Substitutions in a nanobody directed at a Pontibacter STAS/SEC14 domain protein

A phenylalanine on a target helix is the most distinctive residue of this site, which lies on a STAS/SEC14 domain-containing protein from Pontibacter. The binder is a 117-residue nanobody. All structures and binding outcomes here are computed from a model's assessment of the interface, and none is measured.

Target sequence: MEGDVFVTIKSHQTYIEAKWSGHITSCDIITASRVYLSLMQTHDCPDKLLNDKTDVTGDWSDANDWMEFEWLPQAVFAGLRFMAHVYSSNMFSRLSARDLYLRVTPRLQMQNFNNREEGLHWLLTCLPSEQEEEVR

Starting nanobody: EVQLVESGGGLVQPGGSLTLSCAASGFIFRLASMAWYRQAPGKKRELVAFILDDGTIFYMDSVKGRFTISRDNAKNSVYLQMNSLRAEDTAVYYCAAKSRLLRRISWGQGTLVTVSS

The predicted pose of the binder on its target:
């Protein structure tokens, strides 16, 4: 892969963590989201994503049309159900995240948080209905 | 072994209709979410519509109002009714399945739809 790393993806037992950093463009969002979608389509991935943009700058709102109309339906079909988004302090990045929230809810259960710990706590308390999966 | 077998493709004039079928086996069908994807020549495979195991249905904007997805759990089958077909609908159409019991999306081999005057 050429160029600087702008997102790292770490697999945890019950969620995936994507940690972003640097000045992020809409193209960067789309590129990384295609990779994550491919992983969801080819692997057994948790249905929960912690999307940490604490250290991000940039206005990536131009990616939100693509996210809503191209990425989201495929991600939902692949099994993604919950996303905790951790805000940057950068105002344009925060507005991009608010716009995304309005577009994806309720098809994807997304929430925005000011810090990682609150986002992770919320994410770990999200549960699918457990009584609809099996009959005793 | 998971198997998804598409049928119903063919040549049709613009404005015409086709019904695609996908027969599934090798997994618990009622627990799976089912989708139709398509791939036009020289383009990436794209989602068309899905129907989740809970009955939730989604259509891409390009087909909304013209296409209808449905499933019959008794026949382990998913269908795509395609109406008001246009030249840009020409593609190979793929059936896809995903569930908590499947590690990844399973794909059929595809059925060709050609819309041409």
């Amino acid at each position: 892969m050429e160029g600087d790393v702008f997102v790292t993806i770490k697999s945890h037992q019950t969620y995936i963590e994507a940690k972003w950093s640097g000045h992020i463009t809409s193209c960067d969002i789309i590129t990384a989201s295609r990779v994550y979608l491919s992983l969801m389509q080819t692997h057994d991935c948790p249905d929960k994503l912690l999307n940490d943009k604490t250290d991000v700058t940039g206005d990536w709102s131009d990616a939100n049309d693509w996210m809503e109309f191209e990425w989201l339906p495929q991600a939902v079909f692949a099994g993604l159900r919950f996303m905790a988004h951790v805000y940057s302090s950068n105002m344009f990045s925060r507005l991009s995240a608010r716009d995304l929230y309005l577009r994806v809810t309720p098809r994807l259960q997304m929430q925005n948080f000011n810090n990682r710990e609150e986002g992770l706590h919320w994410l770990l308390t999200c549960l699918p209905s457990e009584q609809e999966e099996e009959v005793r | 072994e998971v198997q998804l077998v598409e049928s119903g493709g063919g040549l049709v004039q613009p404005g015409g209709s086709l019904t695609l079928s996908c027969a599934a086996s090798g997994f618990i069908f009622r627990l799976a979410s089912m989708a139709w994807y398509r791939q036009a020549p020289g383009k990436k495979r794209e989602l068309v519509a899905f129907i989740l195991d809970d009955g939730t249905i989604f259509y891409m904007d390009s087909v909304k109002g013209r296409f209808t997805i449905s499933r019959d759990n008794a026949k382990n089958s998913v269908y795509l009714q395609m109406n008001s077909l246009r030249a840009e609908d020409t593609a190979v159409y793929y059936c896809a399945a995903k569930s908590r019991l499947l590690r990844r999306i399973s794909w059929g081999q595809g059925t060709l739809v050609t819309v041409s005057s």

Numbering is sequential along each chain, not by an antibody scheme, and all substitutions are in the binder. Initially, target F77 is surrounded by binder S33, A35, Y37, F50, A96, K98 and I105, while binder L47, F50 and F58 rest against target P73. Each design is made from, and compared with, the best so far, called the template.

(1) With A35L, F50V and I105V, the binder is predicted to bind the target much less tightly. The original residues, one from each CDR, all touch target F77, and the variant cannot be placed reliably. Enlarging one wall of the pocket while trimming others may spoil the fit around the ring, although the individual effects cannot be separated.

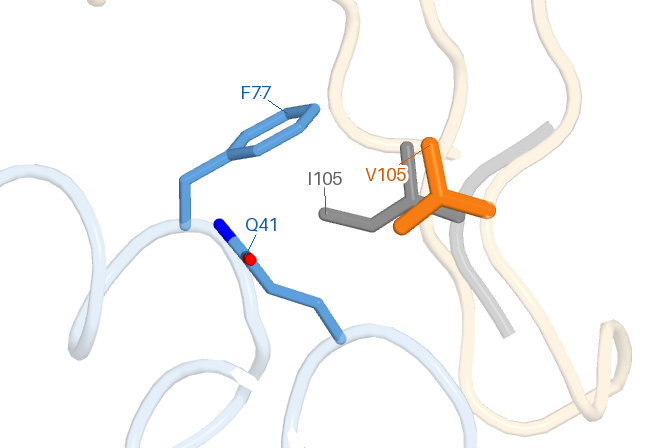
I105V overlaid on the template's pose near target Q41 and F77, with the old side chain gray, the new one orange and target residues blue. In every panel, a dashed line is a polar contact in that particular model; only those that persist from model to model count as bonds in the text.

(2) Predicted affinity following L52F and R104Y decreases sharply. Binder L52 in CDR2 only grazes target V76, and R104 in CDR3 only grazes target Q41, T42 and H43. The variant has no dependable pose, which such marginal contacts do not explain.

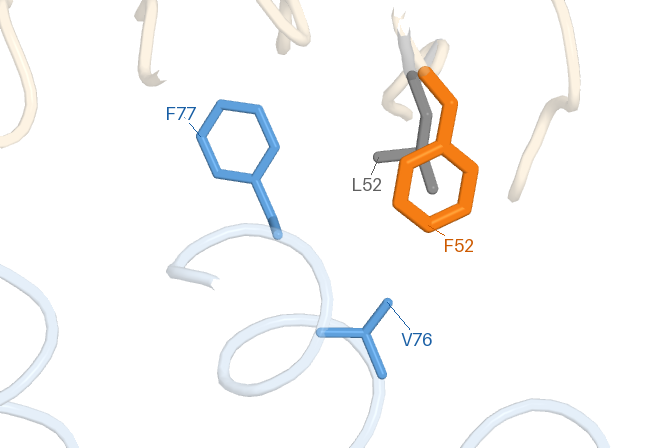
L52F overlaid on the template's pose, with target V76 and F77.

(3) The computed binding outcome for I105Y is a loss. The isoleucine lies against target Q41 and F77, whereas the tyrosine variant has no well-defined placement. A large aromatic ring probably fits poorly in this space.

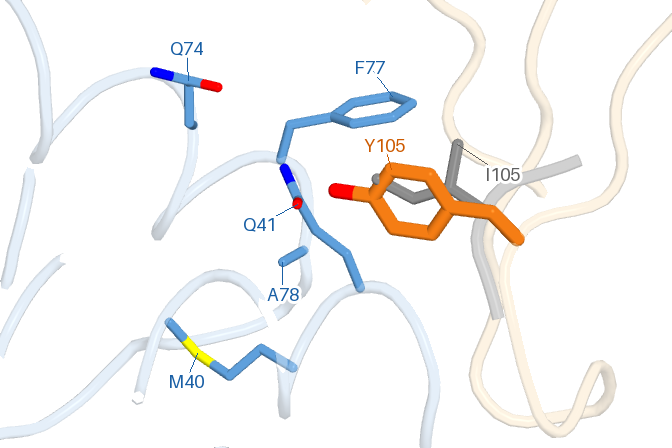
I105Y, with target M40, Q41, Q74, F77 and A78.

(4) A35E renders the modelled binder far less potent at binding the target. The alanine's methyl group meets target F77, and with glutamate no convincing complex forms. A likely reason is that a longer, charged side chain is costly to bury against a nonpolar ring.

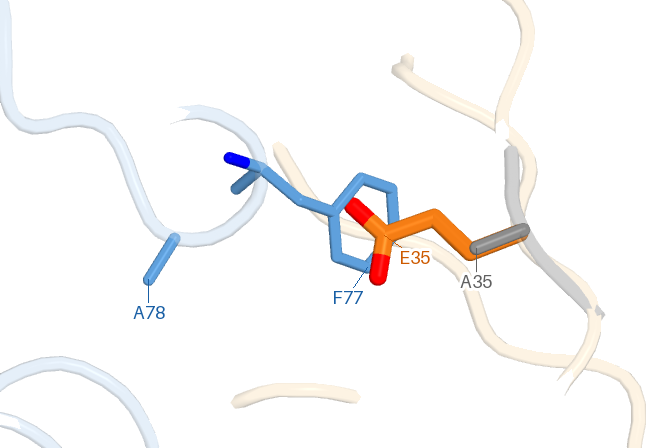
A35E overlaid on the template's pose, with target F77 and A78.

(5) Against the target, S33V with K98V makes for a much worse predicted binder. Binder S33 in CDR1 touches target F77, and K98 in CDR3 lies along target F77 and A78. The variant's placement is uncertain. Valine may lack the reach of lysine's hydrocarbon chain, crowd the serine's place, or both.

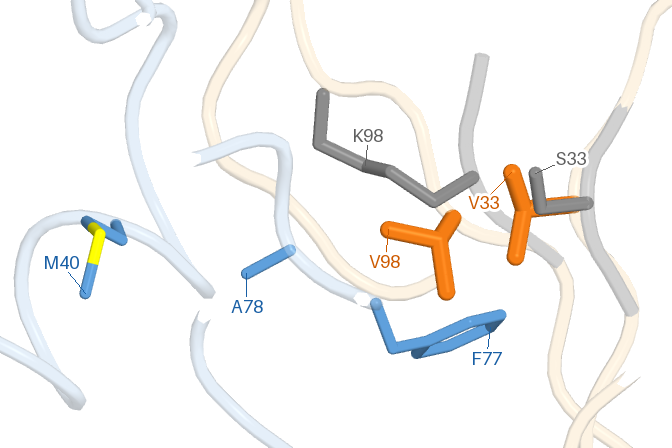
K98V and S33V overlaid on the template's pose, with target M40, F77 and A78.

(6) According to the model, R100I likely diminishes binding. Binder R100 in CDR3 sits close to target R81, another positive charge. Isoleucine removes that pairing but yields no reliable pose, suggesting that a hydrophobic group is a poor remedy in these charged surroundings.

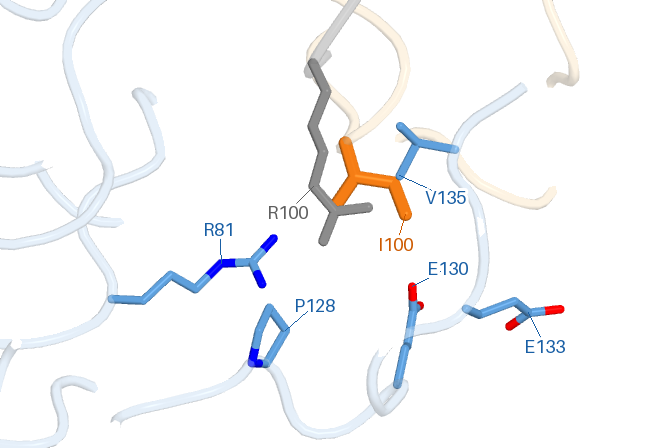
R100I, with target R81, P128, E130, E133 and V135.

(7) With R100K, the binder is predicted to bind more tightly. Where arginine approaches target R81, lysine forms a salt bridge with target E132. The positive charge is thus kept and finds a complementary partner, which plausibly explains the gain. This design becomes the template.

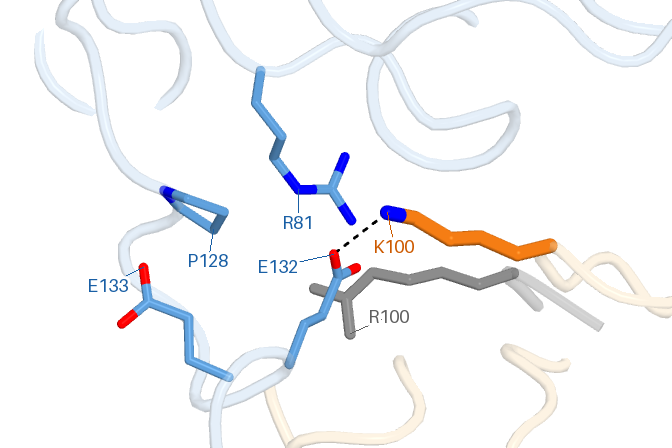
R100K, with target R81, P128, E132 and E133.

(8) Following A97K, K98R and R104K in CDR3, computed affinity falls steeply. In the template, A97 is at the fringe of target F77, K98 contacts target F77 and A78, and R104 now rests on target T42. The variant cannot be positioned with confidence, perhaps because of the added bulk and charge beside the pocket.

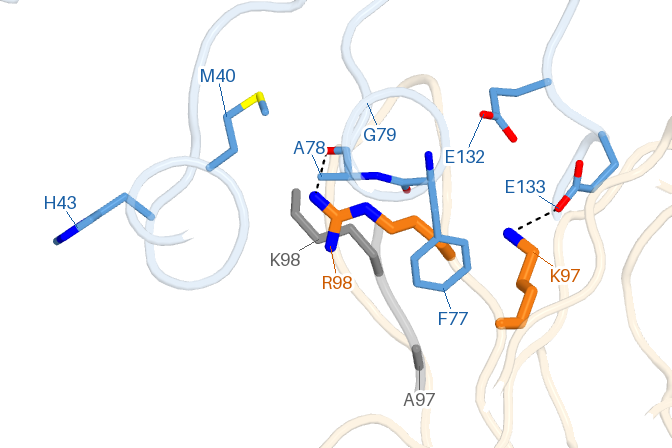
K98R and A97K, with target M40, H43, F77, A78, G79, E132 and E133.

(9) Relative to the template, the predicted outcome for K100Y is a large loss. Tyrosine cannot replace the salt bridge to target E132, and no trustworthy pose emerges. Together with R100I, this suggests that the position prefers a flexible, positive side chain to a bulky neutral one.

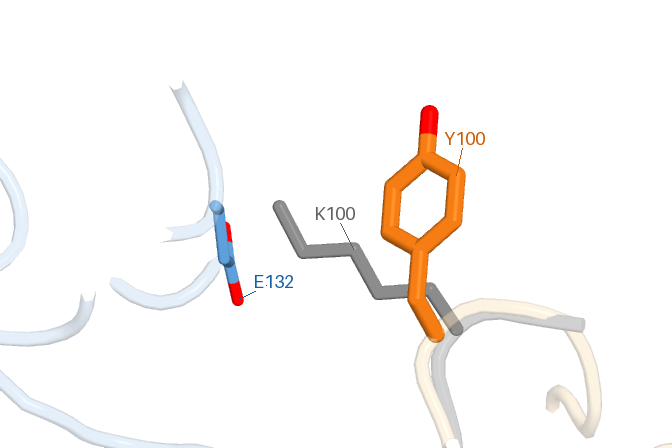
K100Y overlaid on the template's pose, with target E132.

(10) M34I and I105T render the binder less potent in the model. Binder position 34 in CDR1 scarcely reaches target F77 before or after. Threonine 105 keeps the template's main-chain hydrogen bond with target Q41 and adds another to that residue's backbone, but loses isoleucine's packing against target Q41 and F77. The extra polar bond apparently does not repay the lost packing, though M34I may also contribute.

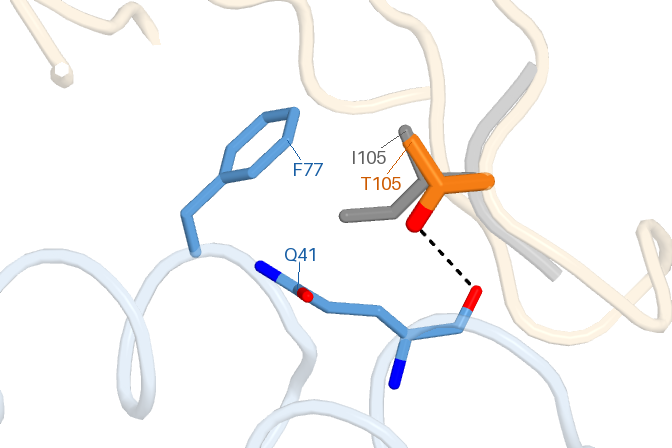
I105T, with target Q41 and F77.

(11) K98Y makes for a worse predicted binder. Tyrosine retains contact with target F77 and A78 and extends to target G79, while binder K100 gains a salt bridge with target D47. These added contacts do not account for the decline.

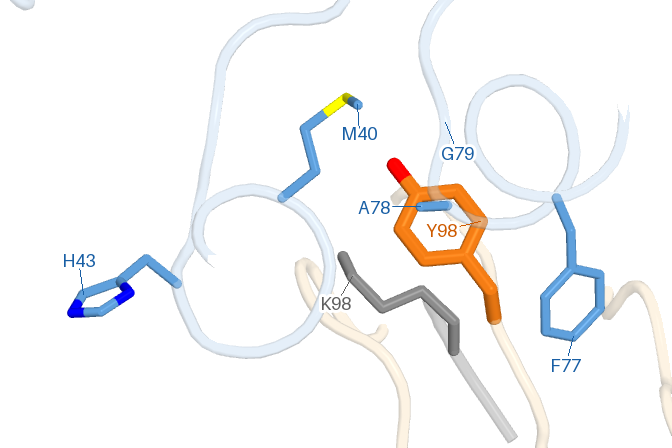
K98Y, with target M40, H43, F77, A78 and G79.

(12) The model indicates that S33N, F58W and I105V together likely enhance binding. Asparagine 33 keeps serine's contact with target F77 and adds a hydrogen bond to its backbone. Tryptophan 58 in CDR2 covers target P73 as phenylalanine does, and valine 105 preserves isoleucine's packing and main-chain bond. Elsewhere, binder Y37 gains a hydrogen bond to target Q74, and the backbone of binder R103 pairs with that of target H43. The benefit may come from adding hydrogen bonds without sacrificing packing, but no single substitution can be credited. All three enter the template.

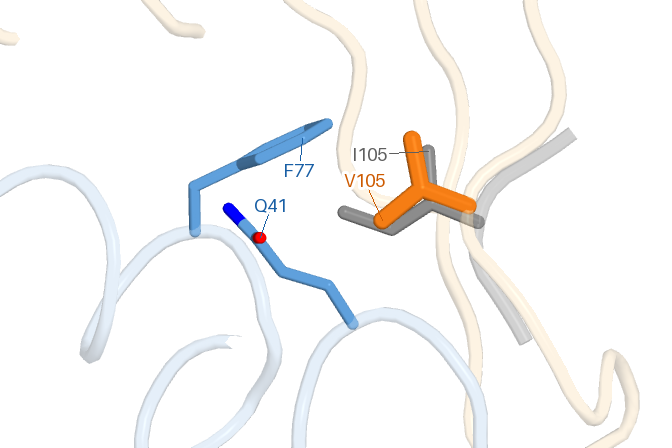
I105V, with target Q41 and F77.

(13) With F50A, L52D and R104K, the binder is expected to bind far less tightly. In CDR2, F50 spans target P73, V76 and F77, with L52 at the margin, and neither replacement holds a steady contact. Lysine 104 still meets target T42. The binder shifts, gaining a salt bridge from R103 to target D44 and contact between V105 and target A78, but losing the hydrogen bonds acquired in design 12. Removal of the aromatic ring at position 50 is a plausible cause, though it is not tested alone.

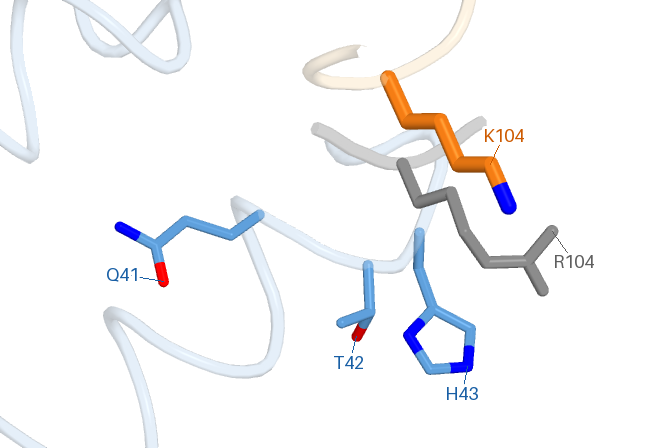
R104K, with target Q41, T42 and H43.

(14) Modelled affinity following A35V and R104N decreases greatly. Binder A35 touches target F77 and R104 touches target T42, whereas the variant has no credible placement. Even valine may be too large at position 35, in keeping with designs 1 and 4, but shortening residue 104 could matter too.

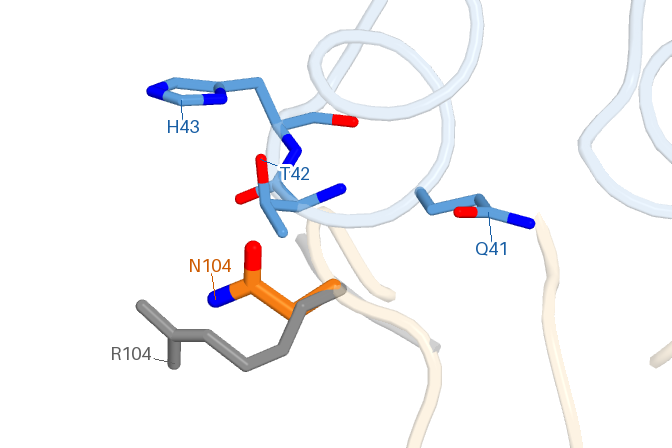
R104N overlaid on the template's pose, with target Q41, T42 and H43.

(15) The predicted binding outcome for D54G with R103G is a gain. Binder position 54 in CDR2 stays peripheral, brushing target S129 before and target E132 after. Glycine 103 keeps arginine's main-chain hydrogen bonds with target H43 and D44, and binder K98 gains a hydrogen bond to the backbone of target H43. Glycine may let CDR3 settle against this target loop, although either substitution could be responsible. Both are carried forward.

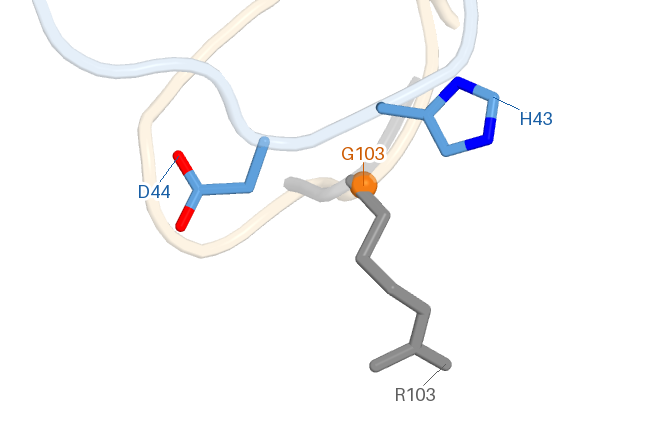
R103G, with target H43 and D44.

Design 15 is the best overall, carrying S33N, D54G, F58W, R100K, R103G and I105V. Its interface is modelled with confidence, and it is predicted to bind far better than the starting nanobody.

Final sequence: EVQLVESGGGLVQPGGSLTLSCAASGFIFRLANMAWYRQAPGKKRELVAFILDGGTIWYMDSVKGRFTISRDNAKNSVYLQMNSLRAEDTAVYYCAAKSKLLGRVSWGQGTLVTVSS

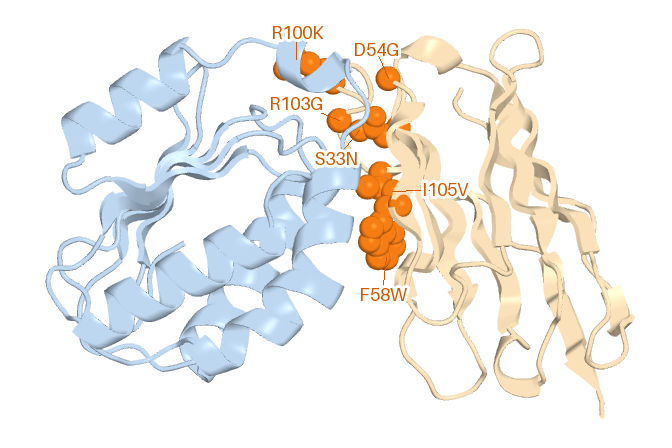
The final complex, with the target pale blue, the binder pale orange and side chains that differ from the start as orange spheres.

The predictions favor a close-fitting pocket around target F77. In the binder, this means small residues at A35 and A96, aromatic walls at Y37 and F50, the long chain of K98, a branched nonpolar valine or isoleucine at 105, and a hydrogen-bonding N33 at the rim. Binder L47, L52 and W58 extend the nonpolar cover over target P73, Q74 and V76.

Beside the pocket, the favored designs pair the backbone of binder positions 103 and 105 with target Q41, H43 and D44, and glycine suffices at 103. Lysine is the preferred residue among those tried at binder position 100, although its salt bridge is not among the final design's contacts. The predictions disfavor bulk or charge at binder position 35, tyrosine at 98 or 105, and bulky neutral residues at 100. On the weaker evidence of combined substitutions, they also argue against shrinking binder F50 or making position 105 polar.